The starting design is a 78-residue helical minibinder that lays its first helix against a mostly helical face of excinuclease ABC subunit C from Candidatus Giovannonibacteria. The target sequence may cover just one domain of that protein. All structures and binding effects here are computed rather than measured, and could be mistaken.

Target sequence: MYFVYVLQSQKDGIIHIGSTGNVEKRLLAHNAGKVSYTKHKKPWQLIYREEVRDKHRAFSLERFYKTPQGQSILKKKIESKSQA

Starting design: SEGEEEEDETLKLILWYLILVVAEKAGVDEESVEKAEKILDEAEAAGKSAKEAMRKMKKENPEFFRLMMREYREMERN

Computed backbone of the complex, before any changes:
């Protein structure tokens, strides 16, 4: 089981889209400053996640969400879902 | 040609998304999904275009391809 997730920087509100097999572990890594491209914008808040069957499909969906078409769809998904 | 490469890359990502959407439909078998994914993987590895991948998908599994194109039209309408 894999996930596509969206983090929002509590520092400036910018979002980060990623994929992982373990969302909780990945969020801790971002907030510990262990990820070079996100460390300067910590702390991060998880605002969305979506289950995907495997790593390859999660990576493909992550890439799609980074396109203009995908961002429009992702925004609607975030607005319609509560985060746990 | 930078614009053409970006449009081709975007179309490949749209095709990936459409495969995932169709995969969630009732009555769609996993083998058809995996075949479509393999066609895109092979196209990416060989440097072939999204349109070349689409032609191969249409030839090899026209029913699955028709489902993908139906979802593409729905995506563009919304």
């Amino acid at each position: 089981m894999y996930f596509v997730y969206v983090l929002q920087s509590q520092k400036d509100g910018i979002i980060h889209i990623g994929s992982t097999g373990n969302v909780e572990k990945r969020l801790l890594a971002h907030n510990a400053g262990k990820v070079s491209y996100t460390k300067h914008k910590k702390p991060w808040q998880l605002i969305y996640r979506e289950e995907v069957r495997d790593k390859h499909r999660a990576f493909s969906l992550e890439r799609f969400y980074k396109t203009p078409q995908g961002q429009s769809i992702l925004k609607k998904k975030i607005e319609s879902k509560s985060q746990a | 040609s930078e614009g053409e490469e970006e449009e081709d890359e975007t179309l490949k990502l749209i095709l990936w998304y459409l495969i995932l959407v169709v995969a969630e439909k009732a009555g769609v078998d996993e083998e058809s999904v995996e075949k479509a994914e393999k066609i895109l993987d092979e196209a990416e590895a060989a440097g072939k275009s999204a349109k070349e991948a689409m032609r191969k998908m249409k030839k090899e599994n026209p029913e699955f391809f028709r489902l993908m194109m139906r979802e593409y039209r729905e995506m563009e309408r919304n």

Binder Leu13, Ile14 and Tyr17, joined by Met75 from helix 4, gather around target Phe64. Binder Trp16 lies against target His56 and Ser60, and binder Leu20 against target Arg57 and Leu61. Salt bridges flank this patch: binder Glu9 pairs with target Arg63, while on helix 2 Glu30 pairs with target Arg53 and Arg57, and Glu37 with Arg57. The binder's last residue, Asn78, makes a backbone hydrogen bond to target Lys76.

## Trial 1: Y17Q

With Y17Q in place, the binder is predicted to bind far worse. In the incumbent, Tyr17 rests on target Leu61, Phe64 and Ile73, whereas the variant has no reliable placement. A smaller, polar glutamine probably cannot cover this hydrophobic surface as the ring does.

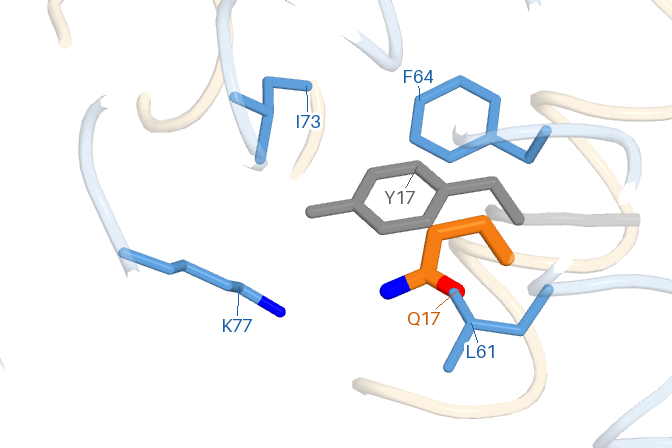
Y17Q beside target Leu61, Phe64, Ile73 and Lys77, with the old side chain gray, the new one orange and target residues blue. In every panel, a dashed line is a polar contact in that particular model; the text goes by what most predictions agree on, which may be fewer bonds.

## Trial 2: E9L and L13F

Incorporating E9L and L13F is expected to reduce affinity. The first removes the charge that pairs with target Arg63, and the second enlarges a side chain lying against target Arg63, Phe64 and Thr67. The docking becomes uncertain, and either mutation could be responsible.

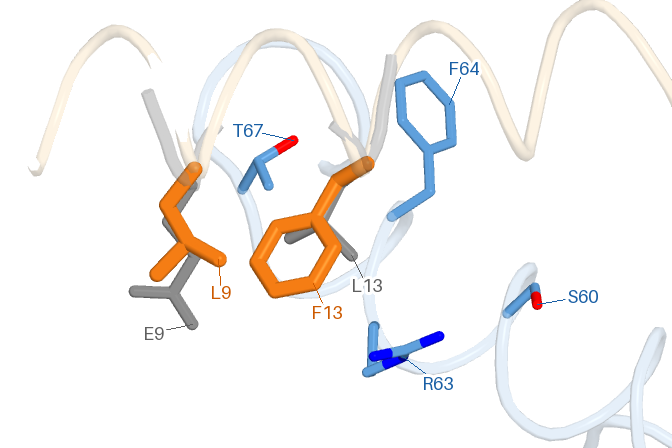
L13F and E9L with target Ser60, Arg63, Phe64 and Thr67.

## Trial 3: E9P and Y17L

Modelled engagement of the target by the E9P, Y17L variant wanes sharply, and no clear pose emerges. Proline gives up the salt bridge to target Arg63 and may distort helix 1, while leucine takes the ring away from target Phe64. Their costs cannot be separated here.

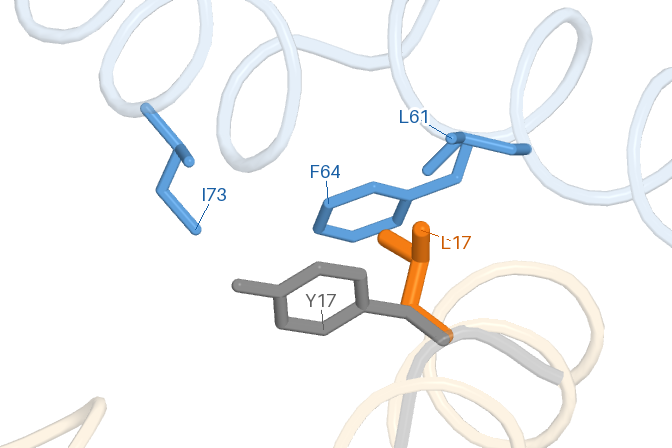
Y17L laid onto the incumbent's pose, beside target Leu61, Phe64 and Ile73.

## Trial 4: Y17D

With Y17D, predicted binding is far weaker, and the binder's position is unresolved. A short, charged aspartate would face target Leu61, Phe64 and Ile73, probably paying to shed water while recovering little of the tyrosine's packing.

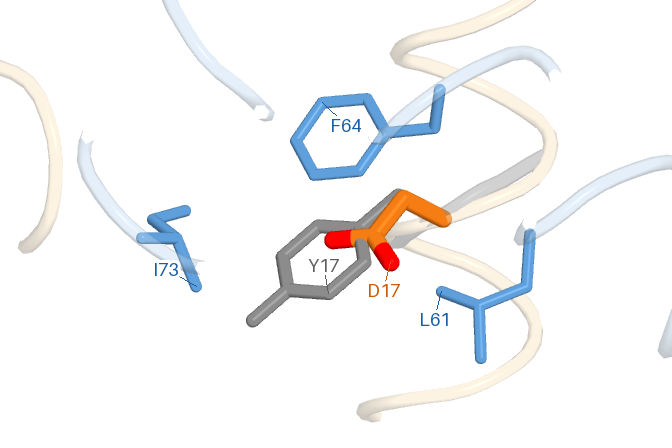
Y17D superimposed on the incumbent's pose, with target Leu61, Phe64 and Ile73.

## Trial 5: L20H, E24L, V33I and E37R

Introducing L20H, E24L, V33I and E37R lowers computed affinity and leaves the pose in doubt. Binder Glu24 and Val33 only graze target Arg53 and Arg57, respectively, while Leu20 packs against Arg57 and Glu37 pairs with it. Reversing the charge at 37 is a plausible culprit, though nothing isolates it.

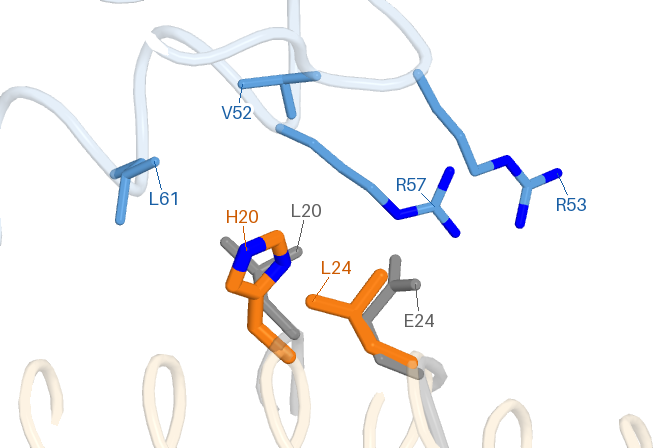
L20H and E24L near target Val52, Arg53, Arg57 and Leu61.

## Trial 6: Y17M

Engagement by the Y17M variant is predicted to fall steeply. Methionine is hydrophobic and flexible, yet it yields no dependable fit against target Leu61, Phe64 and Ile73. Greasiness alone seems insufficient, which points to the tyrosine's flat ring, its hydroxyl or both.

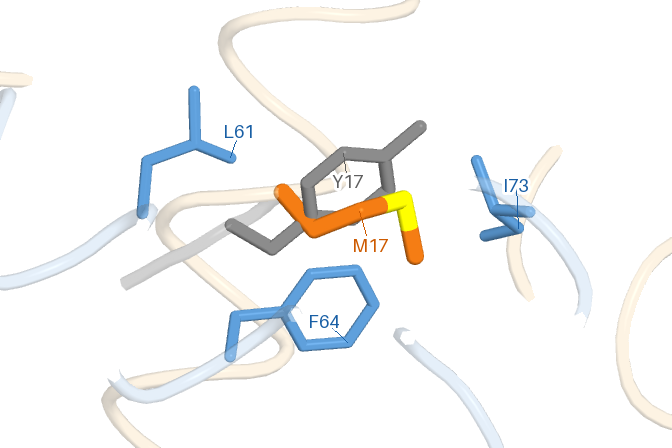
Y17M against target Leu61, Phe64 and Ile73.

## Trial 7: L13E and Y17P

Carrying L13E and Y17P, the binder is expected to bind much worse, and it finds no convincing pose. Both original side chains touch target Phe64. Glutamate brings charge to that contact, while proline removes the ring and probably disrupts helix 1.

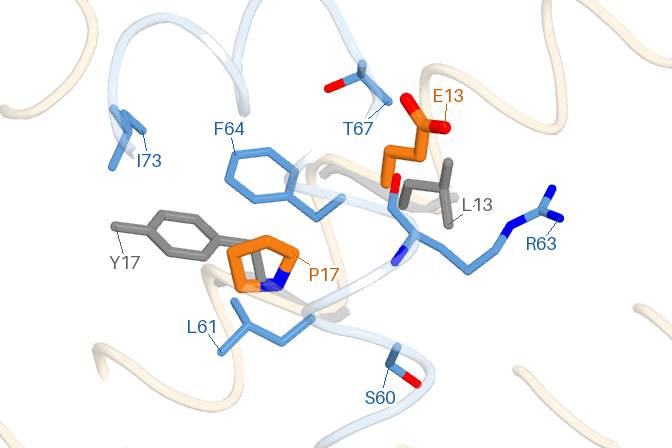
L13E and Y17P laid onto the incumbent's pose, with target Leu61, Arg63, Phe64, Thr67 and Ile73.

## Trial 8: W16G, Y17L, L20D and M75I

Incorporating W16G, Y17L, L20D and M75I reduces predicted affinity, with no trustworthy docking. Together they alter packing from target His56 across to Ile73. Curiously, the loss is milder than in trial 3, which also contains Y17L, and the contacts do not explain why.

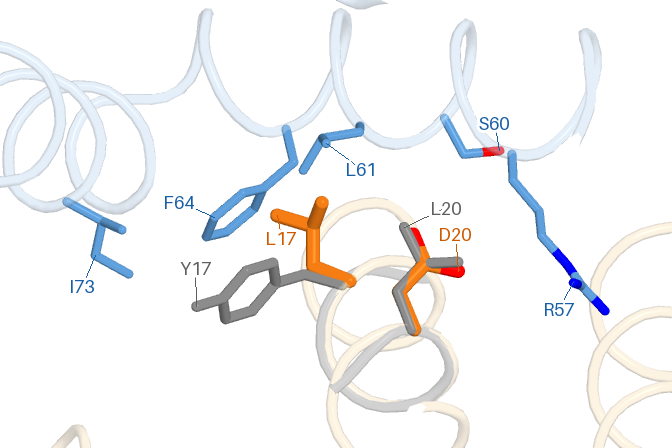
Y17L and L20D overlaid on the incumbent's pose, with target Arg57, Ser60, Leu61, Phe64 and Ile73.

## Trial 9: M75Q

Computed engagement by the M75Q variant weakens, and its placement is uncertain. Binder Met75 reaches from helix 4 to target Phe64 and Ile73. Glutamine has similar length, so the likely problem is a polar amide where the nonpolar thioether sat.

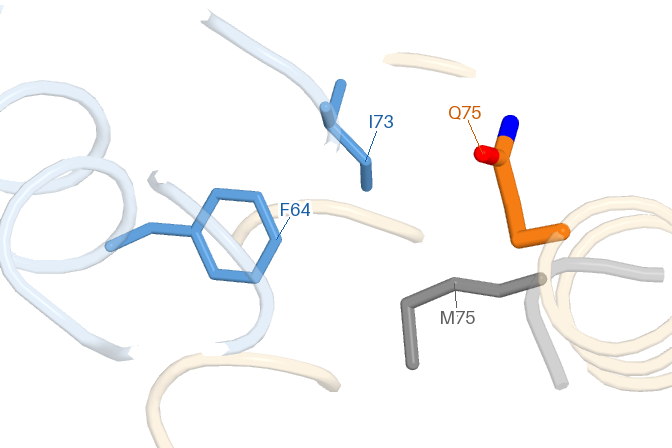
M75Q beside target Phe64 and Ile73.

## Trial 10: L13F

With L13F alone, the binder is predicted to bind worse, so this mutation is unfavorable even without E9L. No firm pose shows where the ring goes, but the space by target Arg63, Phe64 and Thr67 may suit only a more compact side chain.

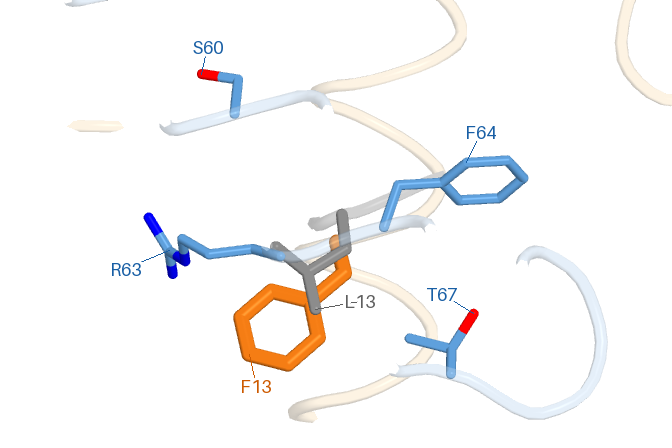
L13F among target Ser60, Arg63, Phe64 and Thr67.

## Trial 11: I14F

Introducing I14F is expected to lower affinity. Binder Ile14 leans on target Phe64 and Gln69, and with phenylalanine the complex is poorly defined. Here too, the added bulk may keep helix 1 from seating.

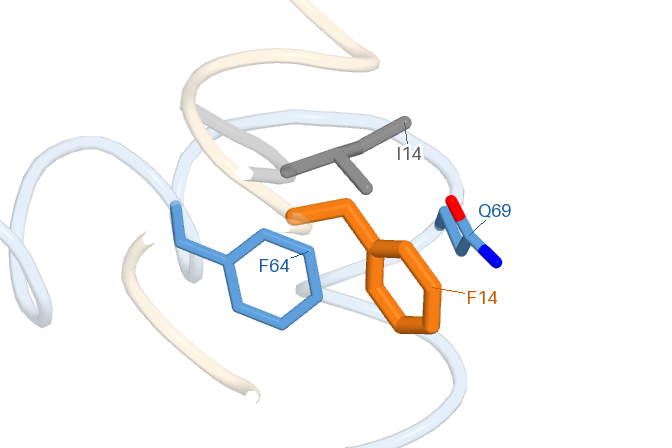
I14F next to target Phe64 and Gln69.

## Trial 12: Y17R and E37A

Modelled engagement by the Y17R, E37A variant drops heavily, without a settled pose. Arginine brings positive charge to a hydrophobic patch on an already basic face, and alanine removes a salt bridge to target Arg57. The earlier single mutations suggest that losing Tyr17 could suffice.

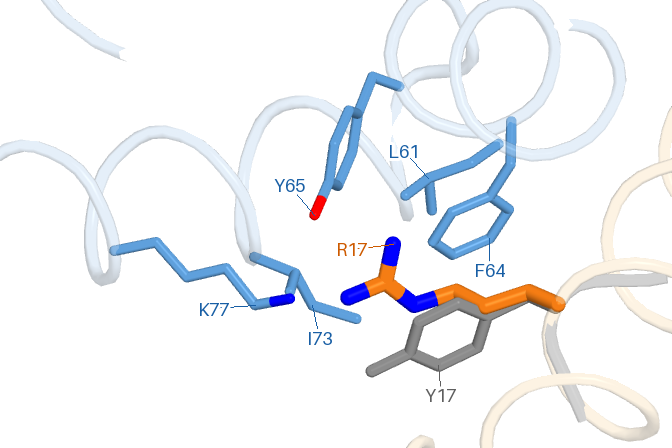
Y17R laid onto the incumbent's pose, with target Leu61, Phe64, Tyr65, Ile73 and Lys77.

## Trial 13: Y17V and E24Y

With Y17V and E24Y in place, predicted binding is far worse and the docking ambiguous. Valine is probably too short to span target Leu61, Phe64 and Ile73. A new tyrosine at binder position 24, where glutamate only brushes target Arg53, does not rescue the variant.

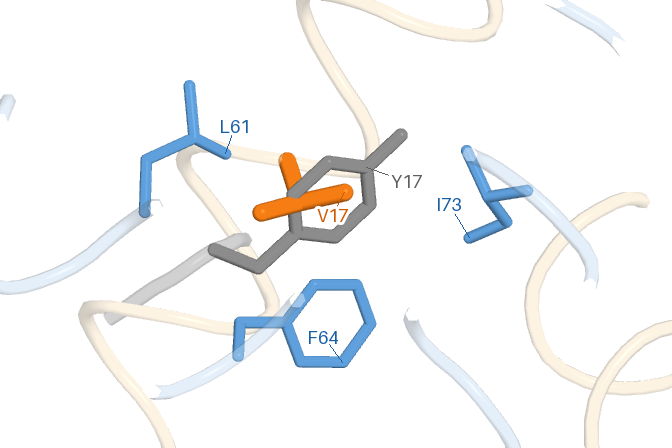
Y17V facing target Leu61, Phe64 and Ile73.

## Trial 14: L13E

Incorporating L13E alone greatly reduces computed affinity. One might expect glutamate to pair with target Arg63, but no reliable arrangement appears. Binder Leu13 seems to supply nonpolar packing against that arginine's stalk and target Phe64 and Thr67, which a carboxylate would replace poorly.

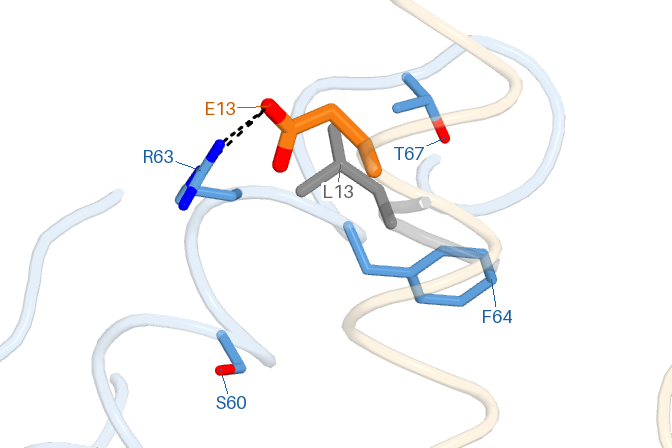
L13E with target Ser60, Arg63, Phe64 and Thr67.

## Trial 15: L20Q

Predicted engagement by the L20Q variant persists about unchanged. Leucine's packing against target Arg57 and Leu61 gives way to a hydrogen bond with Arg57, and binder Thr10 now meets target Thr67. The gains and losses may roughly cancel. The starting design remains the incumbent.

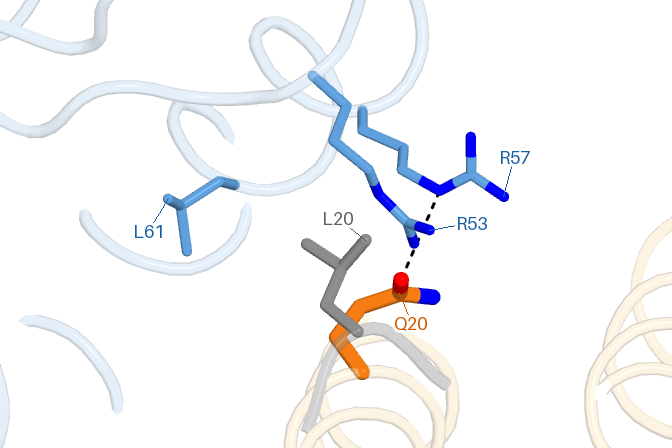
L20Q near target Arg53, Arg57 and Leu61.

## Trial 16: G3E and W16A

With G3E and W16A in place, the binder is predicted to bind far better, and this variant becomes the incumbent. Binder position 3 has no lasting target contact before or after. At 16, the tryptophan lying against target His56 and Ser60 becomes an alanine that just skims Ser60.

Lost contact does not itself explain a gain. Removing the bulky indole may let the helices seat more comfortably, and both new residues favor helix more than those they replace. Neither mutation is tested alone, so the credit belongs to the pair.

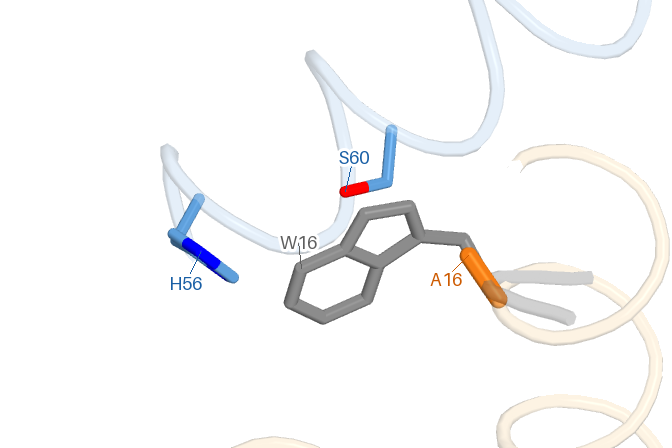
W16A opposite target His56 and Ser60.

## Trial 17: A16P

Introducing A16P sharply reduces predicted affinity, so alanine stays. Proline grazes target Ser60 just as alanine does, and binder Met75 even regains a contact with target Phe64 that the incumbent lacks. The cost probably lies in the backbone, since proline cannot donate the hydrogen bond that the middle of a helix needs.

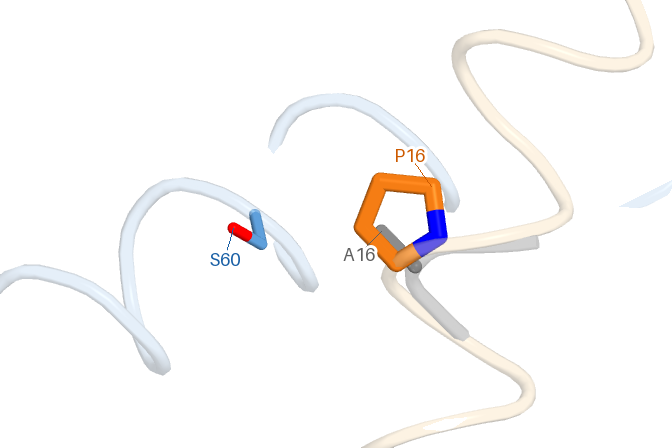
A16P beside target Ser60.

## Trial 18: L13I

Modelled engagement by the L13I variant strengthens, and the mutation is carried forward. In the incumbent, Leu13 touches target Arg63 and Thr67 but no longer Phe64. Isoleucine keeps those contacts and reaches Phe64, as does binder Met75. Since the isomers match in size, branching nearer the backbone probably gives a closer fit, without phenylalanine's bulk or glutamate's charge.

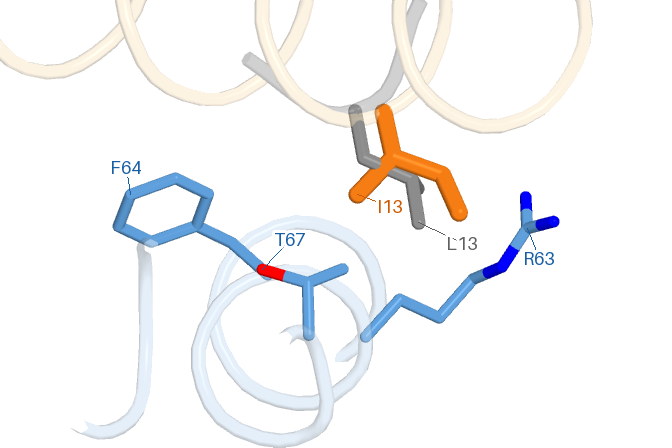
L13I against target Arg63, Phe64 and Thr67.

## Trial 19: I14T, L20V, E34R and N78Q

With I14T, L20V, E34R and N78Q together, the binder is expected to bind better, and all are kept. The smaller Thr14 still meets target Phe64, and Val20 still rests on target Arg57 and Leu61. Arg34 loses the glutamate's glancing contact with target Arg57, while Gln78 brushes target Ile73 as well as Lys76.

Elsewhere, binder Met75 gains target Gln69, and binder Tyr17 lets go of target Ile73. Trimming helix 1 may again ease the fit, but no single mutation can be credited.

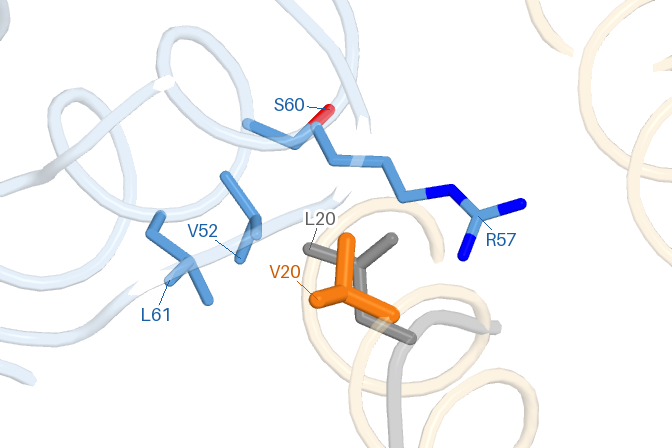
L20V with target Val52, Arg57, Ser60 and Leu61.

## The final design

The best design comes from trial 19 and is predicted to bind far better than the start, with a confidently modelled interface. It carries G3E, L13I, I14T, W16A, L20V, E34R and N78Q.

Final sequence: SEEEEEEDETLKITLAYLIVVVAEKAGVDEESVRKAEKILDEAEAAGKSAKEAMRKMKKENPEFFRLMMREYREMERQ

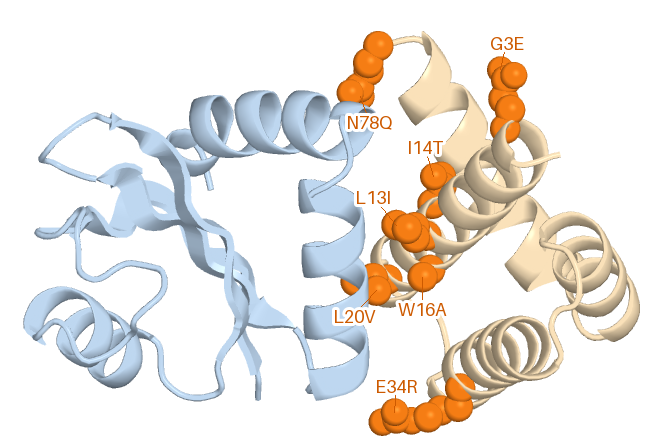
The whole final complex, with the target pale blue, the binder pale orange and side chains that differ from the start as orange spheres.

## What this target wants

The predictions favor a closely fitted, mostly nonpolar cluster around target Phe64. Binder Tyr17 appears central: it ends up against target Leu61, Phe64 and Tyr65, hydrogen-bonded to Lys77, and every variant replacing it fares worse. Around it, the binder does best with isoleucine at 13, a compact isoleucine or threonine at 14, and methionine at 75. Alanine at 16 and valine at 20 belong to favored combinations, and position 20 also tolerates glutamine.

At the rim, the models favor acidic side chains facing the target's basic ones. Binder Glu9 and Glu44 pair with target Arg63, Glu30 with target Arg53 and Arg57, and Glu37 with target Arg57, while binder Asp41 hydrogen-bonds to target His56. The predictions argue against phenylalanine at binder positions 13 or 14, negative charge at 13 or 17, a polar amide at 75, and proline within helix 1.